The starting design is a nanobody that rests all three CDR loops against a helical surface of its target, a muconolactone isomerase domain-containing protein.

Target: MNFTLPLLMTLLPAAVIAQSQSGATSGMTNPPVPKTTEVLVIETPKQGVTFQQIIAVMPDEVRATAQLYLDGKIRQWYSRGDGRGVVFIIDATSEDEAKAIVESLPLSKQQLLDHQYVALGPFMPLRMLIGPAAQR

Starting design: QVQLQESGGGLVQAGGSLRLSCKASGINYKDFLMTWYRQAPGKERELVALIVGERGILTVDSVKGRFTISRDNVQNTVYLEMNNLKPEDTAVYYCNAYDLRKKKDYWGQGTQVTVSS

Folding the sequences together gives this model.
């Protein structure tokens, strides 16, 4: 009972593979990806991290982030509205650059935080509306 | 020389309000992190709110929506507006100025806030 009509079903997977694989399709139209001009970073305490663990590090964390803010590396700094962490807007041109900045901070060095990174750039639909000739 | 003088503490009923002031001298706002800490009896000192530069503000979640930090750059004074006070807000509140270039702390004497139920 290990093979009822596997070739027909594998032919379906093969057909599906042919439909999706043959085409690492060069014809797919996606919007242009903008140049990275800043990086959004979402920080969340790791599961099981206690309030006491965070508080113990917080004075050093605040001082380090305040220095980055004054140096212009952190453009914006927010507490999350759900109370589960912070959000930074980092002056960086890649996620790796933002990661190097943020993960050097005290809470991250102690492995107390998870990070999500989103590279950001100019609003692309507006740029497409004004066209290359109007871009000054 | 940096000097800090706190005021505005006192005894208040739960649900009440207080405004703490920290008058600072000898600071350059661009180079200083101004912070309110509090310390309840038998507890470690904890961060409450901070302000850096003109608009860099952080407030801890336990007081979000109830406490507001602000600064008057002309009067050289940092405020902590405390609303809807709860007995668990009872603590000595400290103003701290941290010189980010010299990496040096300056502390006020603290002002007692007592919230009765």
């Amino acid at each position: 009972m290990n093979f009822t009509l596997p070739l027909l079903m594998t032919l379906l997977p093969a057909a599906v593979i042919a439909q999706s694989q043959s085409g690492a399709t060069s014809g797919m139209t996606n919007p242009p990806v903008p140049k990275t001009t800043e990086v959004l970073v979402i920080e969340t305490p790791k599961q099981g991290v206690t309030f006491q663990q965070i508080i113990a590090v917080m004075p050093d964390e605040v001082r380090a982030t305040a220095q980055l803010y004054l140096d212009g590396k952190i453009r914006q700094w927010y507490s999350r509205g759900d109370g589960r962490g912070v959000v930074f807007i980092i002056d960086a041109t890649s996620e790796d650059e933002a990661k190097a900045i943020v993960e050097s901070l005290p809470l991250s060095k102690q492995q107390l935080l998870d990070h999500q990174y989103v590279a950001l750039g100019p609003f692309m639909p507006l740029r497409m509306l004004i066209g290359p000739a109007a871009q000054r | 020389q940096v000097q800090l003088q706190e005021s505005g503490g006192g005894l208040v009923q739960a649900g009440g309000s207080l405004r703490l002031s920290c008058k600072a001298s000898g600071i350059n706002y661009k180079d200083f992190l101004m912070t309110w800490y509090r310390q309840a009896p038998g507890k470690e000192r904890e961060l409450v709110a901070l302000i850096v530069g003109e608009r860099g503000i952080l407030t801890v979640d336990s007081v979000k929506g109830r406490f507001t930090i602000s600064r008057d750059n002309v009067q050289n004074t940092v405020y902590l507006e405390m609303n809807n006070l709860k007995p668990e807000d009872t603590a000595v509140y400290y103003c701290n100025a941290y010189d980010l270039r010299k990496k040096k702390d300056y502390w006020g004497q603290g002002t007692q806030v007592t919230v009765s139920s």

Numbering is sequential along each chain, with no antibody scheme. The binder's L33 lies against target V62, R63 and A66, its L50 against V62, its V52 against L70, and its L100 across A66, Q67 and L70. Binder Y98 leans on target R63, which also forms a salt bridge with binder D105.

All structures, gains, losses and ties here are computed estimates, not measurements. Each step edits the template, the best binder so far, and is compared with it.

Q: What is the predicted impact of I57→M + L100→A on binding strength?

A: It decreases. I57 has no stable contact, whereas L100 covers target A66, Q67 and L70. Shrinking that leucine is the likelier cause, though the edits are not separated and the variant cannot be placed reliably.

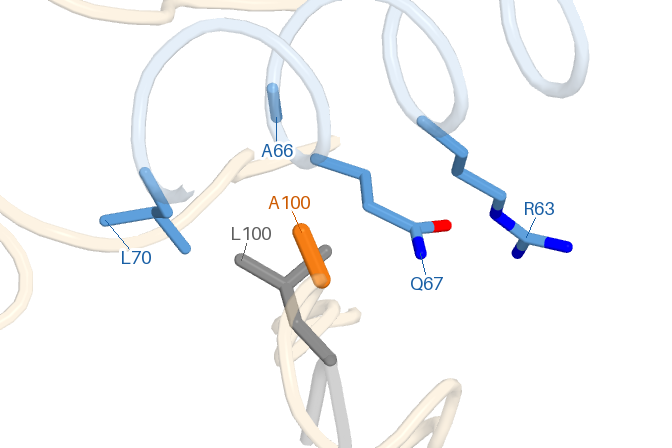
L100→A beside target R63, A66, Q67 and L70, with the old side chain gray, the new one orange and target residues blue. These views use one predicted model apiece and draw its polar contacts as dashes; the text goes by what most predictions agree on, which may be fewer bonds.

Q: Does N96→Q make the binder less effective in the model?

A: Yes, less effective. N96 only grazes target R63, and the longer amide yields no dependable pose. So marginal a contact does not explain the loss.

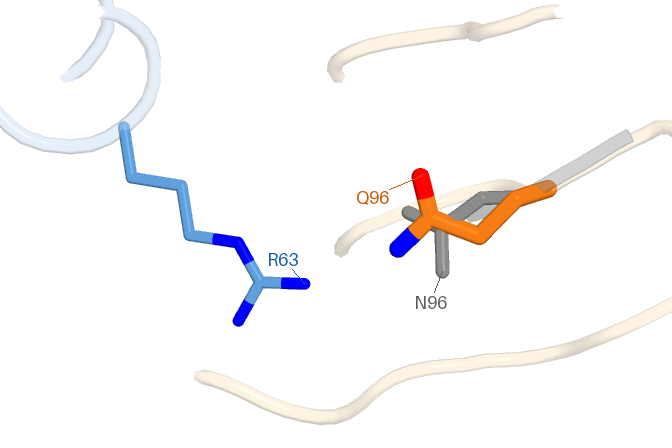
N96→Q near target R63.

Q: If V52→S + Y98→T were the only difference from the template, would predicted binding stay the same?

A: No, it would decrease. V52 touches target L70 and Y98 touches target R63. Smaller, polar replacements probably cover less of both, although their placement is uncertain.

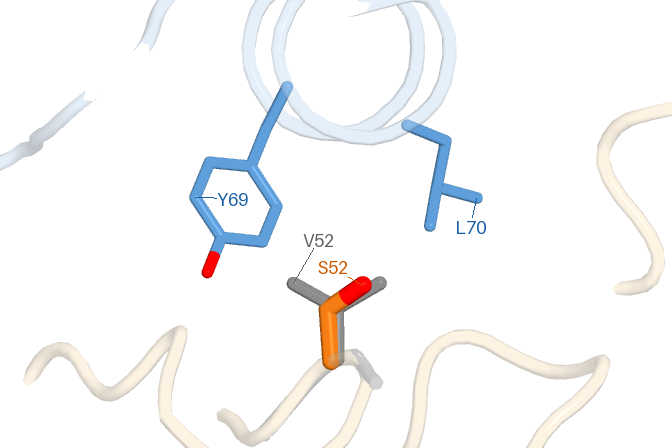
V52→S laid onto the template's pose, near target Y69 and L70.

Q: How does V52→T + Y98→N affect computed binding strength?

A: It decreases, and no trustworthy pose emerges. Threonine keeps valine's shape but would offer target L70 a hydroxyl, while asparagine lacks the ring that meets target R63. Either could be responsible.

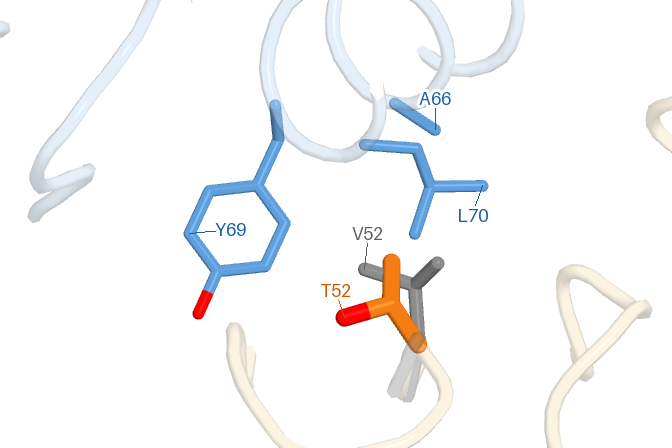
V52→T on the template's pose, near target A66, Y69 and L70.

Q: Is V52→W + R55→Y expected to make the binder less effective?

A: Yes, less effective. Large rings replace a valine against target L70 and an arginine that brushes target Y69. Crowding is possible, but the modelled complex is too uncertain to show it.

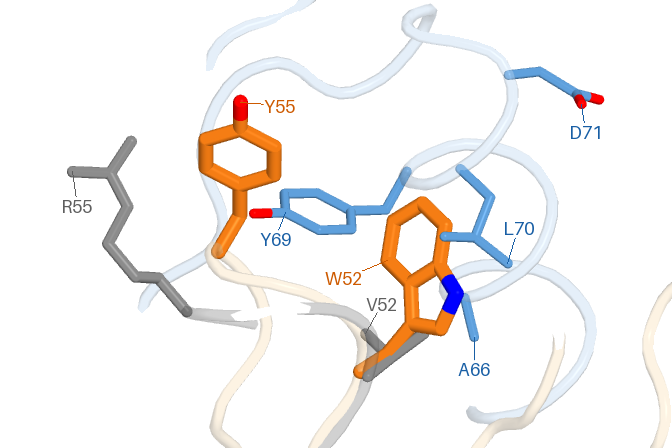
V52→W + R55→Y on the template's pose, with target A66, Y69, L70 and D71.

Q: With L50→E + V52→D, would modelled binding remain the same?

A: No, it would fall. The original residues meet target V62 and L70, where burying carboxylates would probably be costly. The variant has no clear placement.

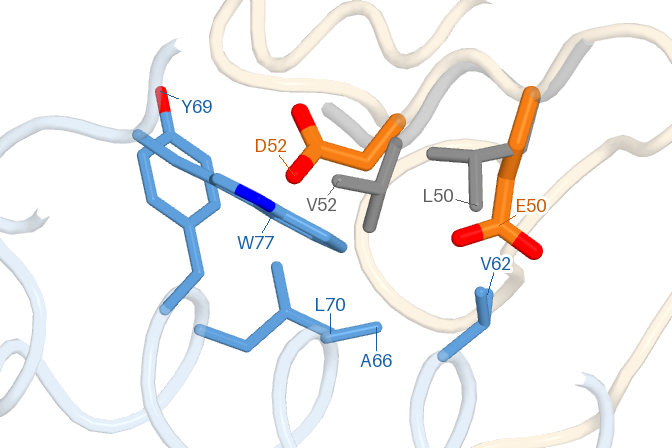
L50→E + V52→D on the template's pose, with target V62, A66, Y69, L70 and W77.

Q: What does K30→H + L100→N do to predicted binding?

A: It weakens it, leaving the pose unresolved and the starting design still the template. K30 only skims target L70, so suspicion falls mainly on the polar amide replacing leucine over target A66, Q67 and L70.

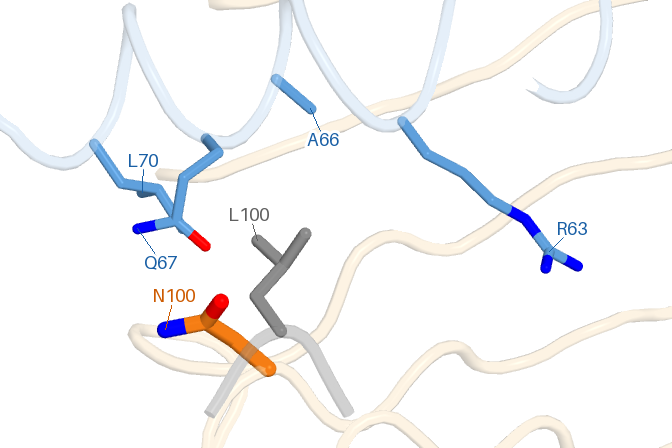
L100→N on the template's pose, with target R63, A66, Q67 and L70.

Q: Does V52→F render the binder less effective in the prediction?

A: No, more effective, and the edit is kept. Where valine meets only target L70, phenylalanine also reaches A66 and W77, apparently filling this hydrophobic patch better. The binder shifts, bringing its L58 onto target M58 and drawing its L33 off target A66.

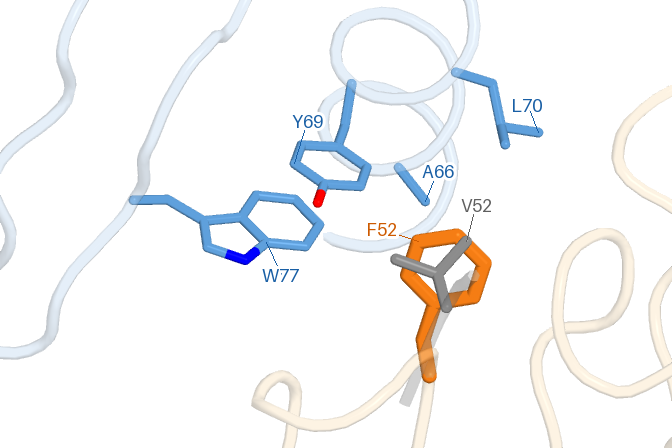
V52→F among target A66, Y69, L70 and W77.

Q: Would computed binding be unchanged by L33→F + Y98→L?

A: No, it would drop sharply. Both original residues touch target R63, and L33 also meets target V62. The pair may spoil the fit around the arginine, but no reliable pose confirms this.

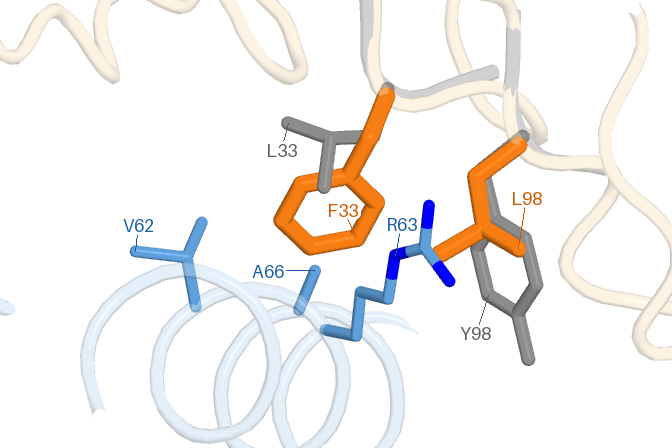
L33→F + Y98→L on the template's pose, with target V62, R63 and A66.

Q: What is the predicted effect of L33→I?

A: Binding strength increases, and this becomes the template. Isoleucine keeps the contacts with target V62 and R63 and recovers A66. Branching closer to the backbone seems to suit this stretch of helix.

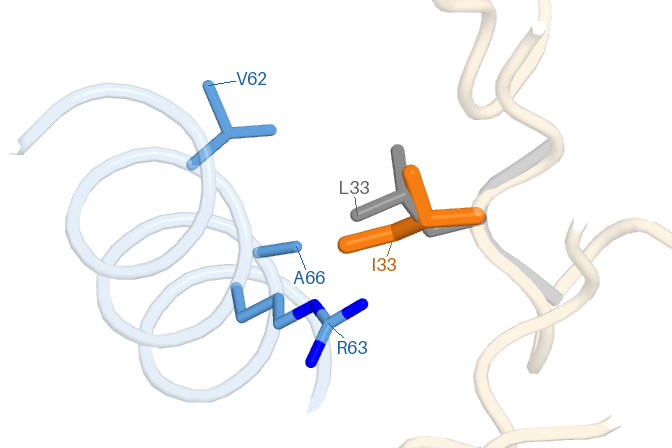
L33→I beside target V62, R63 and A66.

Q: Does Y98→Q make the modelled binder less effective?

A: Yes, far less, and its position becomes uncertain. This lone edit isolates the tyrosine that rests on target R63. A flat aromatic face can lie along an arginine, a role flexible glutamine probably cannot fill.

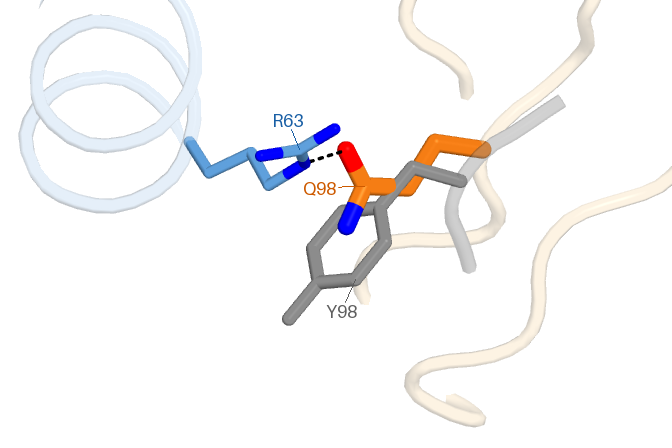
Y98→Q beside target R63.

Q: If the template carried L50→I + L58→F, would predicted binding stay the same?

A: No, it would increase, so both edits are carried forward. I50 keeps target V62 and adds target M58. Binder F58 meets target I55 and M58 as the leucine does, perhaps covering them more fully.

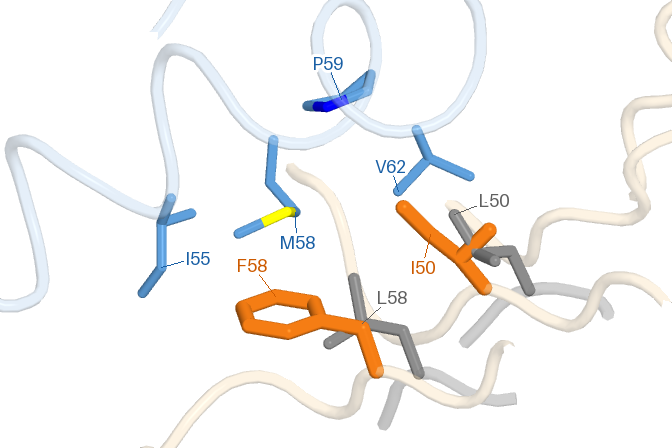
L50→I + L58→F with target I55, M58, P59 and V62.

Q: How does F58→L affect computed binding strength?

A: It decreases. Leucine still touches target I55 and M58, but binder I50 loses its contact with that methionine. The reversal shows that the ring contributes, possibly in part by helping to seat I50.

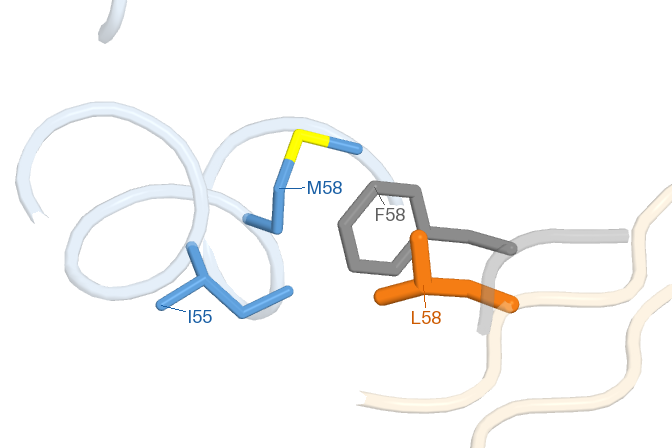
F58→L beside target I55 and M58.

Q: Is I33→L + F58→Q predicted to make the binder less effective?

A: Yes, less effective. L33 gives up target A66, and Q58 makes no lasting contact in place of the ring on target I55 and M58. Binder I50 also leaves target M58. Binder L47 picks it up, apparently without making good the lost packing.

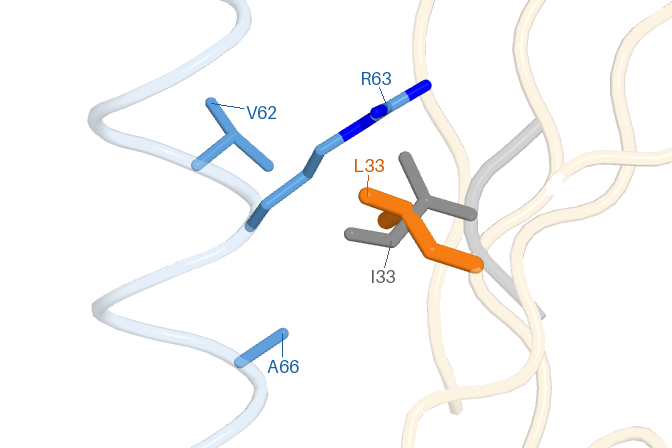
I33→L beside target V62, R63 and A66.

Q: Would modelled binding remain the same after D31→F + G53→N?

A: No, it would rise, and both edits join the template. F31 settles against target L70, which aspartate hardly reaches, while N53 brushes target Y69 and W77 where glycine has no regular partner. Binder F52 firms up its contact with target L70, binder F58 gains target F51, and binder L100 gains target R63. Hydrophobic cover for L70 is a plausible cause, but neither edit is tested alone.

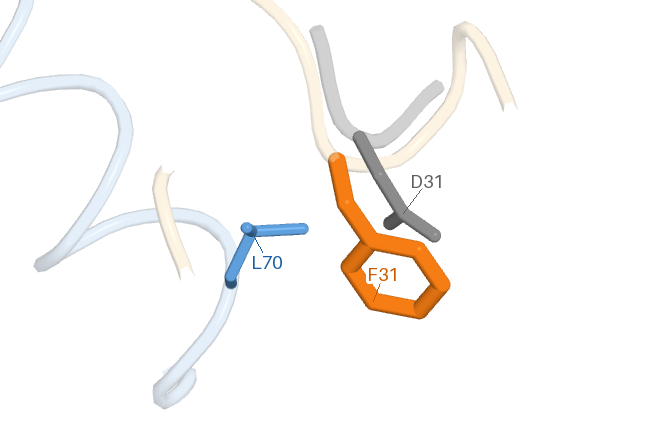
D31→F beside target L70.

Q: What is the expected impact of Y98→I + L100→V?

A: Binding strength decreases greatly, with no credible pose. The original pair spans target R63, A66, Q67 and L70. Both replacements are hydrophobic but smaller, suggesting that reach and shape matter here too.

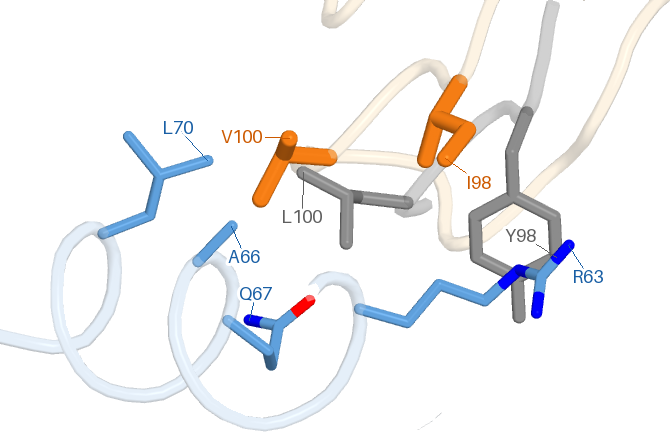
Y98→I + L100→V with target R63, A66, Q67 and L70.

Q: Does F52→W + F58→G render the binder less effective in the model?

A: Yes, much less. In a shifted pose, W52 keeps target W77 and gains V62 but abandons A66, Y69 and L70. Glycine forfeits the ring's hold on target F51, I55 and M58. Binder L47, I50 and D61 also lose target I55, M58 and F51, respectively. Excess bulk at one site and a gap at the other may both contribute.

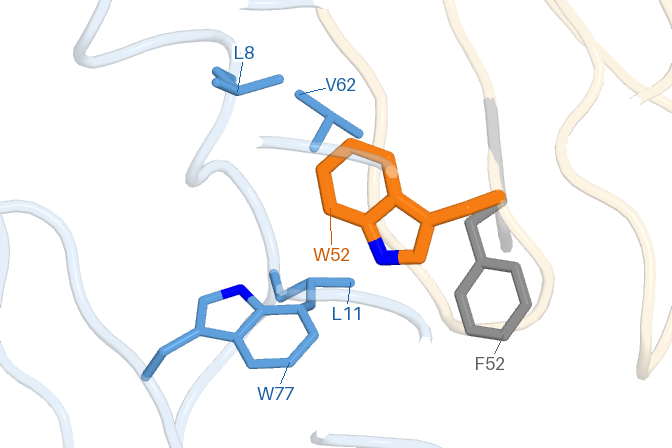
F52→W with the old binder laid onto the new pose, near target L8, L11, V62 and W77.

Q: If F31→Y were the only difference from the template, would predicted binding remain the same?

A: Yes, about the same, so F31 stays. Either ring lies against target L70, and the hydroxyl appears to add little.

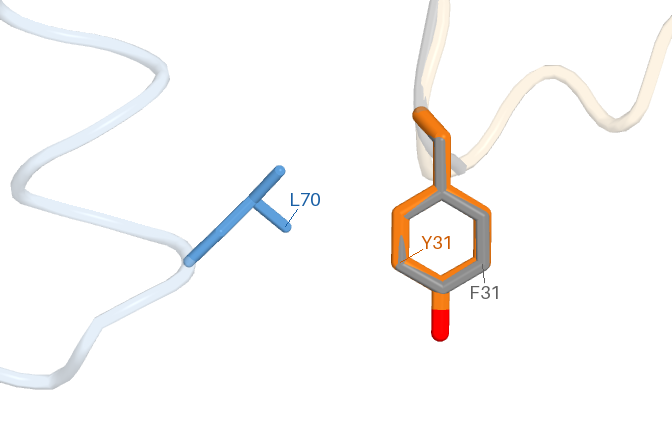
F31→Y beside target L70.

The best design overall carries D31→F + L33→I + L50→I + V52→F + G53→N + L58→F. It is predicted to bind far better than the starting design, through a confidently modelled interface.

Final design: QVQLQESGGGLVQAGGSLRLSCKASGINYKFFIMTWYRQAPGKERELVAIIFNERGIFTVDSVKGRFTISRDNVQNTVYLEMNNLKPEDTAVYYCNAYDLRKKKDYWGQGTQVTVSS

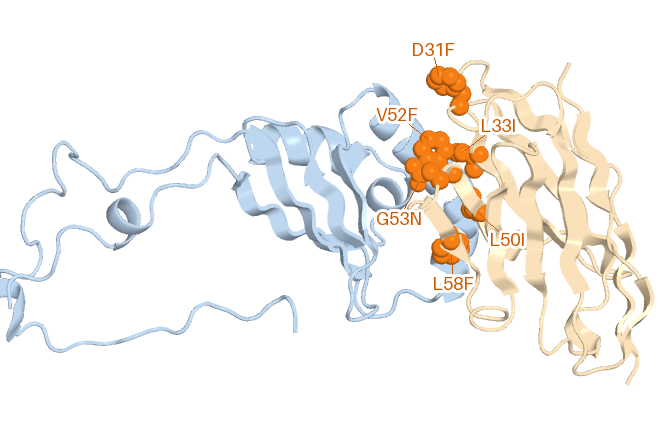
The final complex, with the target pale blue, the binder pale orange and side chains that differ from the start as orange spheres.

Against this target, the predictions favor closely fitted hydrophobic side chains. Binder F52 covers target A66, Y69, L70 and W77, while binder F58 covers target F51, I55 and M58. Between them, isoleucine at binder position 33 fits target V62, R63 and A66, and another at 50, never tested alone, meets target M58, P59 and V62. Phenylalanine or tyrosine at binder position 31 serves target L70, and framework residues L47, V60 and D61 extend the interface over target F51, I55 and P59.

In CDR3, the predictions favor keeping Y98 against target R63 and L100 across the same helix. The unedited D105 and K103 supply a salt bridge to target R63 and a hydrogen bond to target Q67, respectively.

They most directly disfavor losing the ring at binder position 98 or 58, or lengthening N96 to glutamine. On the weaker evidence of paired edits, they also argue against smaller or polar residues at 100, phenylalanine at 33, an acid at 50, and polar residues or tryptophan at 52.